# Side-chain edits in a minibinder against a DUF6017 domain-containing protein

The target was a DUF6017 domain-containing protein from Clostridia, of which this sequence may represent a single domain.

Target sequence: MKTDTMDRMDEVHSFIKDNIDYDVLLQCHPTEKMDINELVELMVETIAVKQPVIRINKYDFPYDVVRSRLEKIDFHTMEYVLECLRNNTTKVRNIRSYMLTTLYNAPVTCSNYYKAEVNHDFYGK

The starting design was a 64-residue minibinder with two helices.

Starting sequence: MKKKKKKKKIKLLIKIIKRLFKLFYFFYKIFKANGGKPLTKKERKKFKKTLNIFFQAFARVLNQ

Modelled complex:
């Protein structure tokens, strides 16, 4: 039982790190290693633990919806998330909840941000 | 041991170079989409910031 969970967490770790290009991300943002690692661990735990319903902010979402969103997070999305964390001027009582909410919304918000900035581009990763 | 570390270093440098090419290609597409007109001030600022991040990352890896 524990061995199967550890194997799954290791597999999800590798998958997430590949998706976000983790080693490049660390080199690009050397002072944010702790934030990057906390975000990675949060994504891994969320995906690997498989709770049927995951609470994000005030609302509950099915596991499959949350997993699908988190698995789409790539290098570009992570840079957006880091920017959100840098620019947050409000006091956060629950940093884990804030990070999860930011990660969950990032694939949609990041795409809309670039559309507003450039307006003409074909989306590629 | 040293050969494995050098191989990982080279692989990481190549990944950073690939990101630089993606950056140039992205801004080339913006330029084309705008009918060949110069990039906006906002676009130029974003390009310069991102370019500097990748150059500094490349230098960091090179000096390891």
């Amino acid at each position: 039982m524990k061995t199967d969970t550890m194997d799954r967490m290791d597999e999800v770790h590798s998958f997430i790190k590949d998706n976000i290009d983790y080693d490049v991300l660390l080199q690009c943002h050397p002072t944010e290693k702790m934030d990057i690692n906390e975000l990675v661990e949060l994504m891994v735990e969320t995906i690997a633990v498989k709770q049927p319903v995951i609470r994000i902010n005030k609302y509950d979402f099915p596991y499959d919806v949350v997993r699908s969103r988190l698995e789409k997070i790539d290098f570009h999305t992570m840079e957006y998330v880091l920017e959100c964390l840098r620019n947050n001027t409000t006091k956060v009582r629950n940093i884990r909840s804030y990070m999860l909410t930011t990660l969950y919304n990032a694939p949609v918000t990041c795409s809309n941000y670039y559309k507003a900035e450039v307006n003409h581009d074909f989306y590629g990763k | 041991m040293k050969k494995k570390k050098k191989k990982k270093k080279i692989k990481l440098l190549i990944k950073i170079i690939k990101r630089l090419f993606k950056l140039f290609y992205f801004f080339y597409k913006i330029f084309k989409a705008n009918g060949g007109k110069p990039l906006t001030k906002k676009e130029r600022k974003k390009f310069k910031k991102t370019l500097n991040i990748f150059f500094q990352a490349f230098a960091r890896v090179l000096n390891q």

The target site was mostly helical and comprised residues from Asp21 to Pro30, from Phe75 to Arg86, and from Tyr113 onward. All structures and outcomes were computed, and none was tested experimentally.

Each candidate was built from, and compared with, the reference: the best design so far, initially the starting sequence. Edited residues belong to the binder and their contact partners to the target.

## 1. Positions 12, 43, 57 and 61

The first candidate combined Leu12 to Met, Glu43 to Asp, Ala57 to Tyr and Val61 to Leu. Leu12 had packed against Asp23, Val24 and Gln27, Ala57 against Gln27 and Cys28, and Val61 against Gln27, while Glu43 grazed Glu117.

Predictions suggested a far less potent binder, with no reliable pose. Tyrosine may have been too bulky for the space alanine occupied.

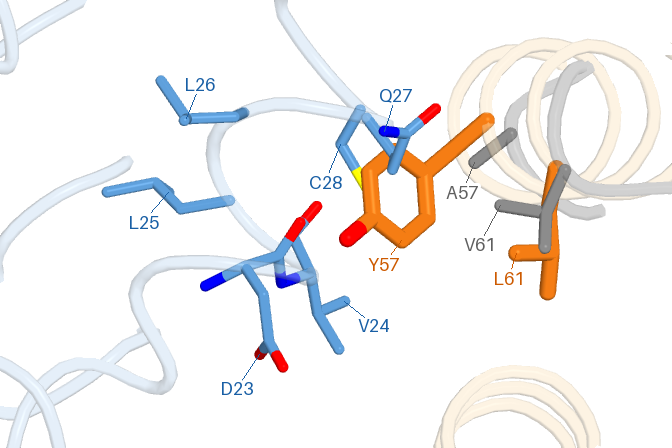
Ala57 to Tyr and Val61 to Leu, overlaid on the earlier pose near target Gln27 and Cys28, with old side chains gray, new ones orange and target residues blue. Here and below, any dashes link polar atoms that lie close in one sampled model; the text counts only contacts that most of the models share.

## 2. Positions 42, 46, 53 and 57

The edits were Lys42 to Arg, Lys46 to Gln, Ile53 to Thr and Ala57 to Leu. Lys42 had formed a salt bridge with Glu117, Lys46 brushed Tyr114, Ile53 and Ala57 rested on Cys28, and Ala57 also met Gln27.

In silico, affinity declined sharply, and placement became uncertain. Enlarging position 57 or making position 53 polar may have spoiled the packing around Cys28.

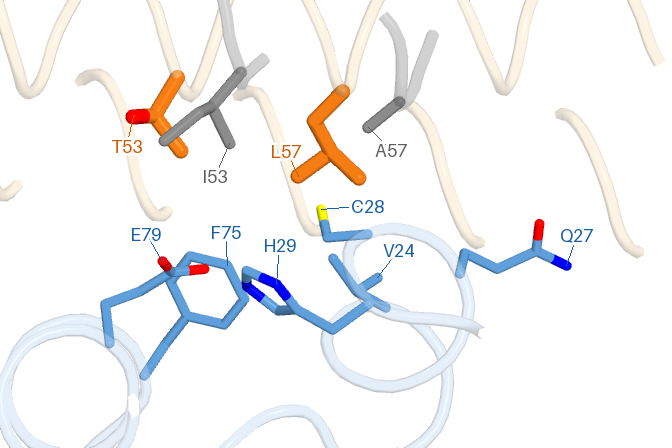
Ala57 to Leu and Ile53 to Thr near target Gln27, Cys28 and His29.

## 3. Positions 49 and 60

Lys49 to Gln accompanied Arg60 to Asn. Lys49 had grazed Glu83, while Arg60 hydrogen-bonded to the Gln27 backbone and lay against Pro30.

According to the prediction, this candidate bound far worse. Asn60 kept the backbone bond but left Pro30, the pose shifted, and binder Lys15 lost its salt bridge to Asp21. Shortening position 60 may have contributed.

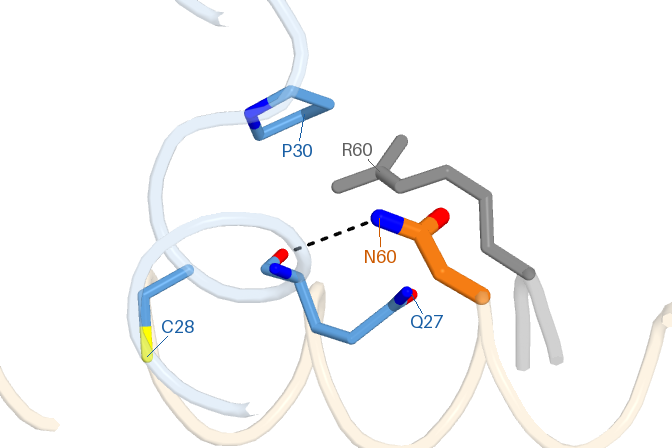
Arg60 to Asn beside target Gln27 and Pro30.

## 4. Positions 26, 49, 53 and 54

This candidate carried Phe26 to Val, Lys49 to Asp, Ile53 to Glu and Phe54 to Trp. Phe26 had packed against Val118, Ile53 against Cys28, and Phe54 against Cys28 and Phe75; Lys49 skimmed Glu83.

The binder was expected to bind much less tightly, and no dependable pose emerged. The new carboxylates plausibly clashed in charge with target Glu79 and Glu83.

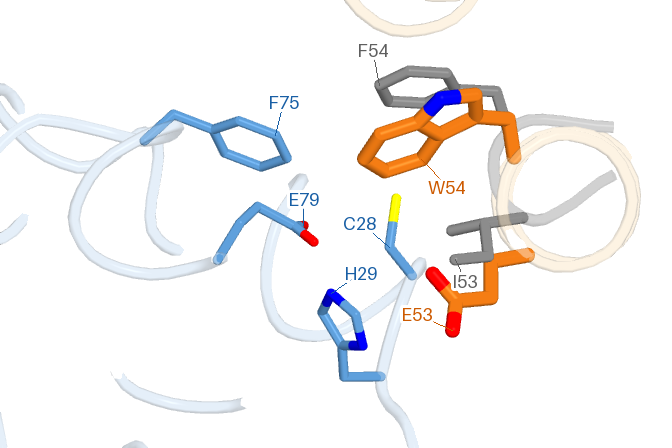
Phe54 to Trp and Ile53 to Glu near target Cys28, Phe75 and Glu79.

## 5. Positions 26, 53, 60 and 61

Phe26 to Leu was joined by Ile53 to Val, Arg60 to Lys and Val61 to Gln. The original residues had touched Val118, Cys28, Gln27 with Pro30, and Gln27, respectively.

Modelled potency fell far below the reference. Without a trustworthy pose, contacts could not explain the loss.

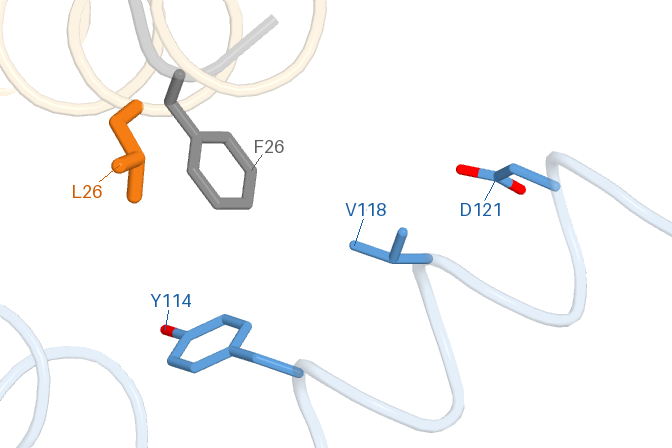
Phe26 to Leu near target Tyr114, Val118 and Asp121.

## 6. Positions 53 and 60

Ile53 to Val was paired with Arg60 to Tyr, altering the residues that met Cys28 and the Gln27 backbone with Pro30, respectively.

Computed affinity dropped steeply, again without a settled pose. Valine may have covered Cys28 less well, or the rigid ring may have fitted poorly beside Pro30.

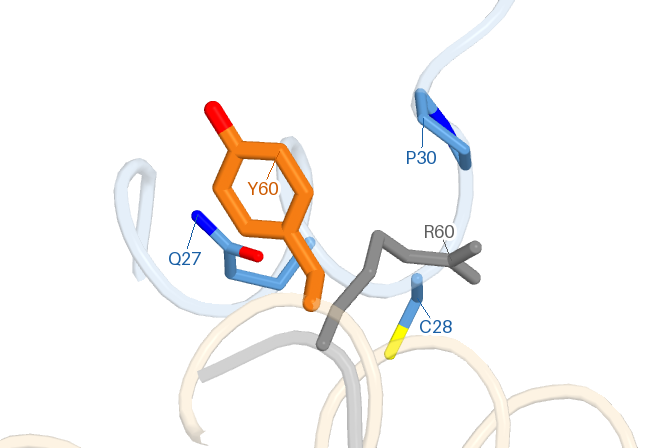
Arg60 to Tyr, overlaid on the earlier pose beside target Gln27 and Pro30.

## 7. Positions 15, 42, 50 and 54

The edits were Lys15 to Arg, Lys42 to Arg, Thr50 to Arg and Phe54 to Leu. Lys15 had paired with Asp21 and touched Val24, Lys42 paired with Glu117, and Phe54 packed against Cys28 and Phe75. Thr50 had no lasting partner.

The candidate was predicted to bind better and became the reference. In a shifted pose, Arg15 bridged Asp21 and Asp23, while Arg50 formed a salt bridge with Glu79 and a hydrogen bond with Tyr114. Binder Lys46 reached Tyr113, although Arg42 disengaged and Leu54 only grazed its partners. Arginine's reach and positive charge probably suited this acidic surface, but no edit was isolated.

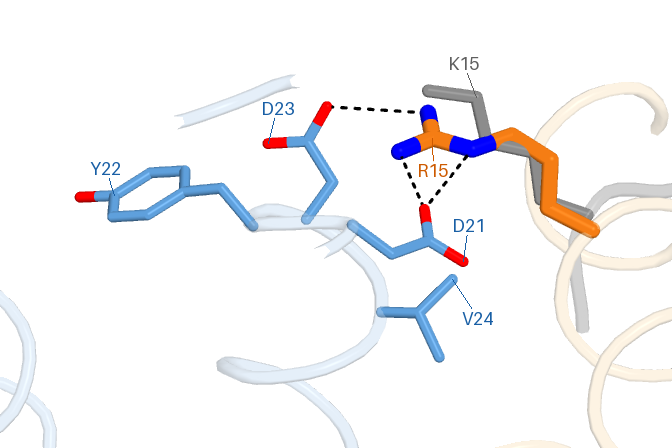
Lys15 to Arg near target Asp21, Asp23 and Val24.

## 8. Positions 22, 29, 54 and 64

Lys22 to Arg and Lys29 to Arg, both at positions without steady contacts, accompanied Leu54 to Phe and Gln64 to His. Leu54 had brushed Cys28 and Phe75, and Gln64 hydrogen-bonded to Gln27.

Much looser binding was expected. Phe54 packed against both partners, but the pose moved, His64 left Gln27, and binder Lys46 and Lys49 lost Tyr113 and Glu83, respectively. Fuller local packing may have cost contacts elsewhere.

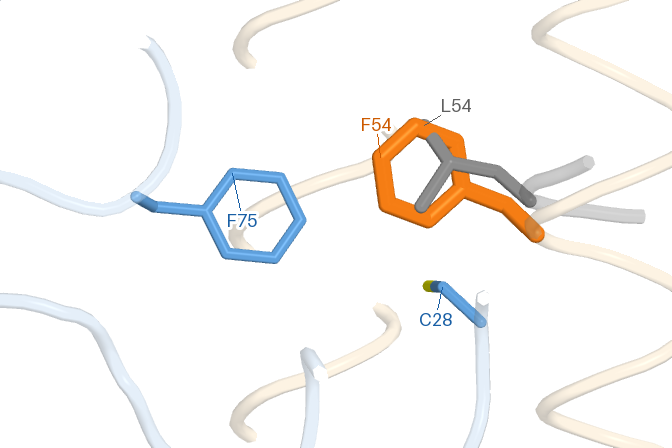
Leu54 to Phe beside target Cys28 and Phe75.

## 9. Positions 15 and 26

Arg15 to Asn was combined with Phe26 to Met. Arg15 had bridged Asp21 and Asp23 and touched Val24, while Phe26 now lay against His76 and Tyr114.

The modelled binder appeared about equally potent, and the reference stood. Asn15 only grazed Asp21 and Val24, and Met26 only Tyr114, suggesting that the original contacts were dispensable here.

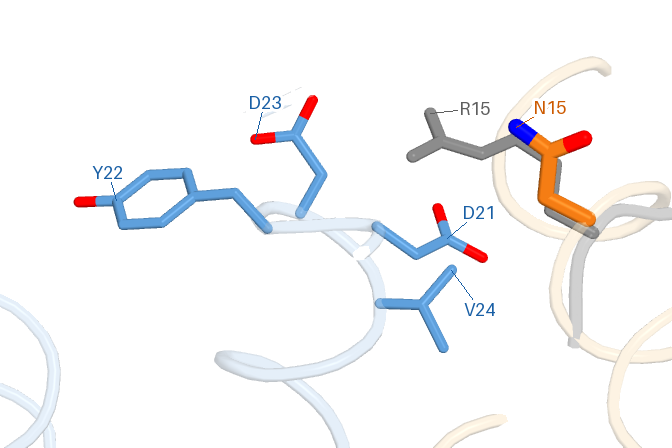
Arg15 to Asn near target Asp21, Asp23 and Val24.

## 10. Positions 5 and 19

The edits were Lys5 to Glu, away from the interface, and Arg19 to Gln. Arg19 had paired with Asp21 and packed against Phe75.

In silico, affinity improved, and both edits were carried forward. Gln19 hydrogen-bonded to Asp21 and retained Phe75. Binder Leu54 settled onto Phe75, while Arg50 exchanged its Glu79 salt bridge for a hydrogen bond to His76. A compact, neutral amide may have eased packing around Phe75, though Glu5 could also have contributed.

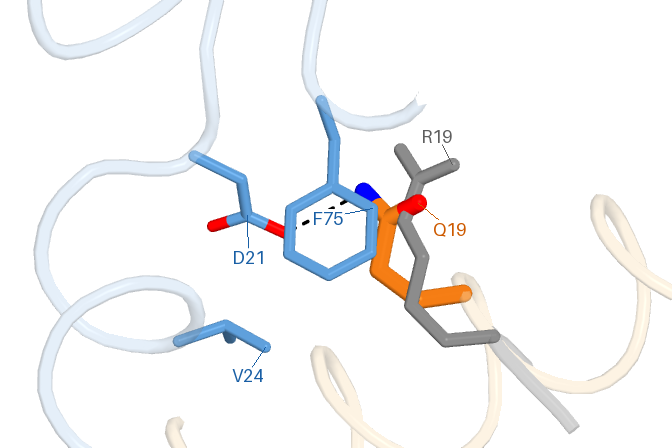
Arg19 to Gln near target Asp21, Val24 and Phe75.

## 11. Positions 38, 42, 43 and 50

This candidate carried Pro38 to Ile, Arg42 to Tyr, Glu43 to Asn and Arg50 to Ser. Loop residue Pro38 had no steady partner, Arg42 touched Glu117, Glu43 grazed Tyr114 and Val118, and Arg50 engaged His76 and Glu79.

According to the prediction, it bound worse. Tyr42 packed against Tyr113 and Asn43 brushed Tyr114, but Ser50 made no lasting contact, probably being too short.

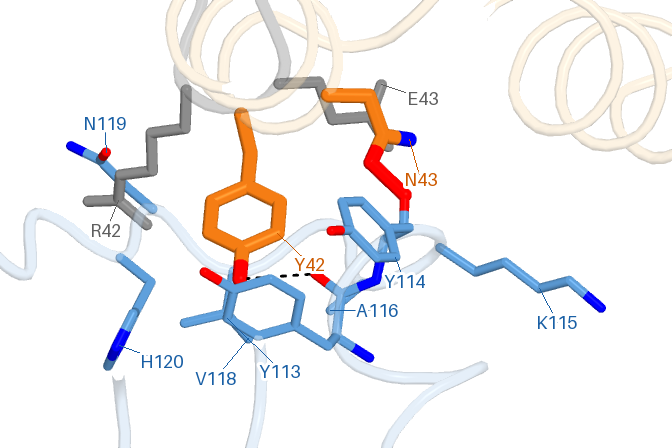
Arg42 to Tyr and Glu43 to Asn near target Tyr113, Tyr114 and Val118.

## 12. Positions 29 and 43

Lys29 to Asp was paired with Glu43 to Gln. Lys29 had no steady partner, and Glu43 skimmed Tyr114 and Val118.

The binder was expected to bind more tightly and became the reference. Asp29 remained unengaged, whereas Gln43 hydrogen-bonded to the Tyr114 backbone. An amide can donate such a bond where a carboxylate cannot, a plausible explanation, although the edits were not separated.

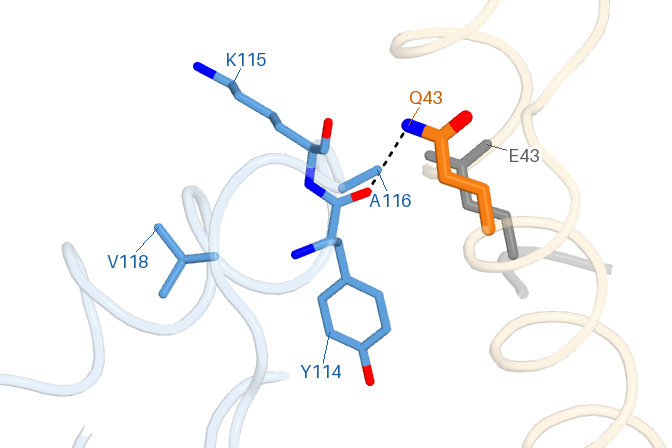
Glu43 to Gln beside target Tyr114 and Val118.

## 13. Positions 12, 19, 30 and 53

The edits were Leu12 to Ala, Gln19 to Glu, Ile30 to Leu and Ile53 to Met. Leu12 had covered Asp23, Val24 and Gln27, and Gln19 engaged Asp21 and Phe75. Ile30 touched Tyr114, and Ile53 touched Cys28 and His29.

Predictions indicated a far less potent binder. The pose shifted: Ala12 merely grazed Val24, Glu19 traded Asp21 for His76, Leu30 moved to Phe122, and Met53 kept only Cys28. Reduced packing and repulsion between Glu19 and Asp21 were plausible causes.

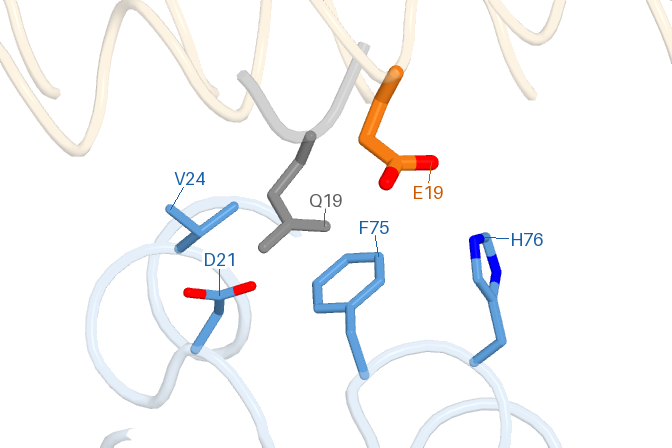
Gln19 to Glu near target Asp21, Phe75 and His76.

## 14. Positions 42 and 43

Arg42 to Glu accompanied Gln43 to Phe. Arg42 had brushed Asn119, and Gln43 bonded to the Tyr114 backbone.

Computed affinity declined. Phe43 packed against Val118 but could not supply the hydrogen bond, and Glu42 lay against the like-charged Glu117. Either could account for the loss.

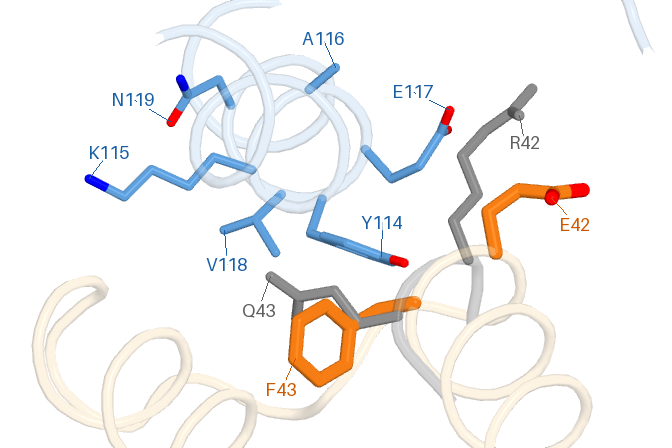
Gln43 to Phe and Arg42 to Glu near target Tyr114, Glu117 and Val118.

## 15. Positions 46 and 60

The candidate combined Lys46 to Phe with Arg60 to Gln. Lys46 had bonded to the Tyr113 backbone and packed against Tyr113 and Tyr114; Arg60 engaged the Gln27 backbone and Pro30.

It was predicted to bind far worse. Phe46 lay against His76 and Tyr114, and Gln60 bonded to Gln27 but left Pro30. Binder Phe27 and Arg50 lost contacts with Tyr114, suggesting that the new ring disturbed that region.

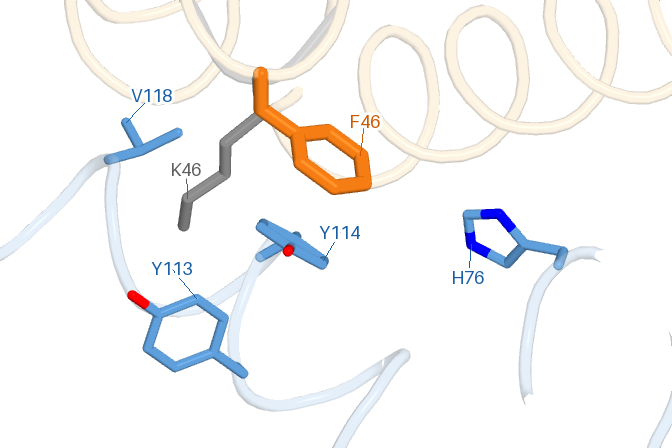
Lys46 to Phe near target His76, Tyr113 and Tyr114.

## 16. Positions 60 and 61

Arg60 to Met was paired with Val61 to Thr. Both original residues had touched Gln27, with Arg60 also reaching Pro30.

The binder was expected to bind about as tightly, leaving the reference unchanged. Met60 packed against Gln27, and Thr61 hydrogen-bonded to it, perhaps compensating for the bonds lost by Arg60 and binder Gln64. Arginine was therefore not indispensable at position 60.

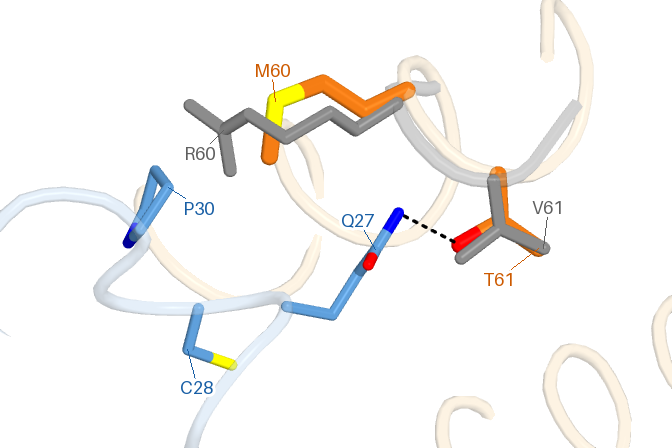
Arg60 to Met and Val61 to Thr beside target Gln27, Cys28 and Pro30.

## 17. Positions 15, 19, 50 and 53

The edits were Arg15 to Leu, Gln19 to Arg, Arg50 to Met and Ile53 to Thr. Arg15 had bridged Asp21 and Asp23, and Gln19 engaged Asp21 and Phe75. Arg50 touched His76, Glu79 and Tyr114, and Ile53 touched Cys28 and His29.

Modelled potency was lower. Arg19 paired with Asp21, but Leu15 made only glancing contacts, Thr53 lost His29, and binder Leu54 left Phe75. Met50 packed against Tyr114 without arginine's hydrogen bonds, whose loss probably contributed.

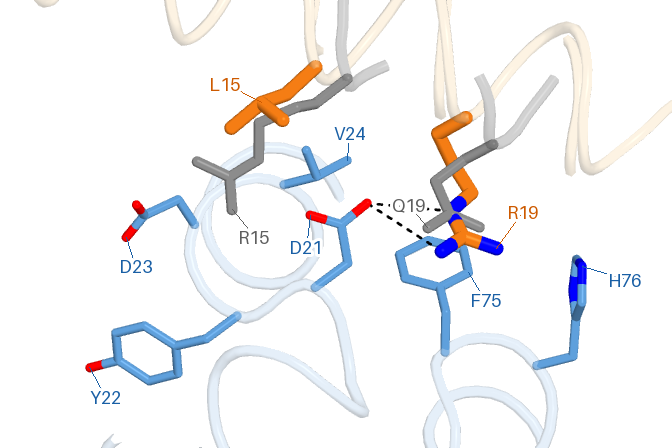
Gln19 to Arg and Arg15 to Leu near target Asp21, Asp23 and Phe75.

## 18. Positions 46 and 64

Lys46 to Trp accompanied Gln64 to Arg. Lys46 had engaged Tyr113 and Tyr114, and Gln64 hydrogen-bonded to Gln27.

In silico, affinity declined. Arg64 only brushed Gln27. Trp46 packed against His76 and Tyr114 and bonded to the latter, but left Tyr113, while binder Phe27 and Ile30 lost Tyr114. As with phenylalanine, the ring may have displaced its neighbours.

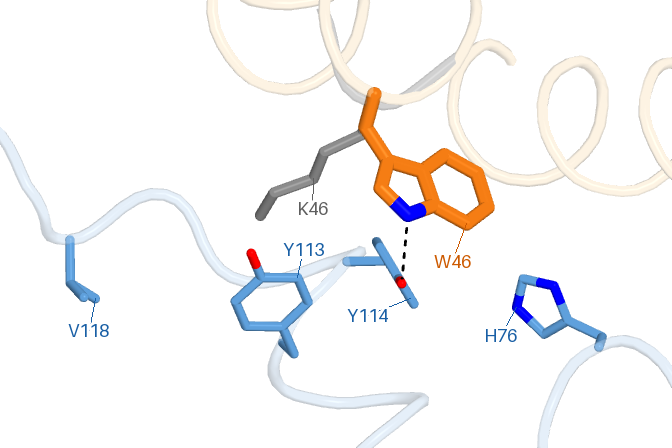
Lys46 to Trp near target His76, Tyr113 and Tyr114.

## The resulting design

Candidate 12 was the best overall, with a confident modelled interface and far better predicted binding than the start. It carried Lys5 to Glu, Lys15 to Arg, Arg19 to Gln, Lys29 to Asp, Lys42 to Arg, Glu43 to Gln, Thr50 to Arg and Phe54 to Leu.

Final sequence: MKKKEKKKKIKLLIRIIKQLFKLFYFFYDIFKANGGKPLTKRQRKKFKKRLNILFQAFARVLNQ

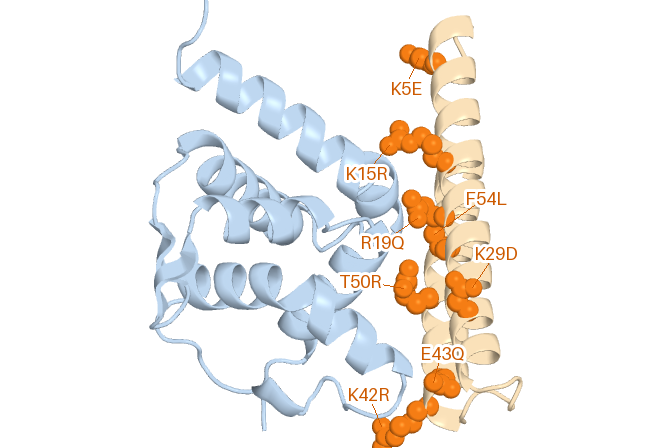
The final complex, with the target pale blue, the binder pale orange and side chains differing from the start as orange spheres.

## What the target favored

Because edits came in groups, these preferences remain inferences. The predictions favored nonpolar packing by binder Leu12, Ile16, Ile53, Leu54 and Ala57 across target Asp23 to His29 and Phe75, and by binder Phe26, Phe27 and Ile30 around target Tyr114. They also favored hydrogen-bond donors of suitable length: Gln19 for Asp21, Gln43 and Lys46 for the Tyr114 and Tyr113 backbones, and Arg50 for His76 and Tyr114. Binder Arg15 and Lys49 complemented target acids, and Arg60, Val61 and Gln64 surrounded Gln27, although positions 15 with 26, and 60 with 61, tolerated paired replacements.

The predictions disfavored candidates with larger residues at binder position 57, aromatic rings at 46, or replacements for Ile53 or Arg50. The same held for acids at 19, 42, 49 or 53, near the target's own carboxylates.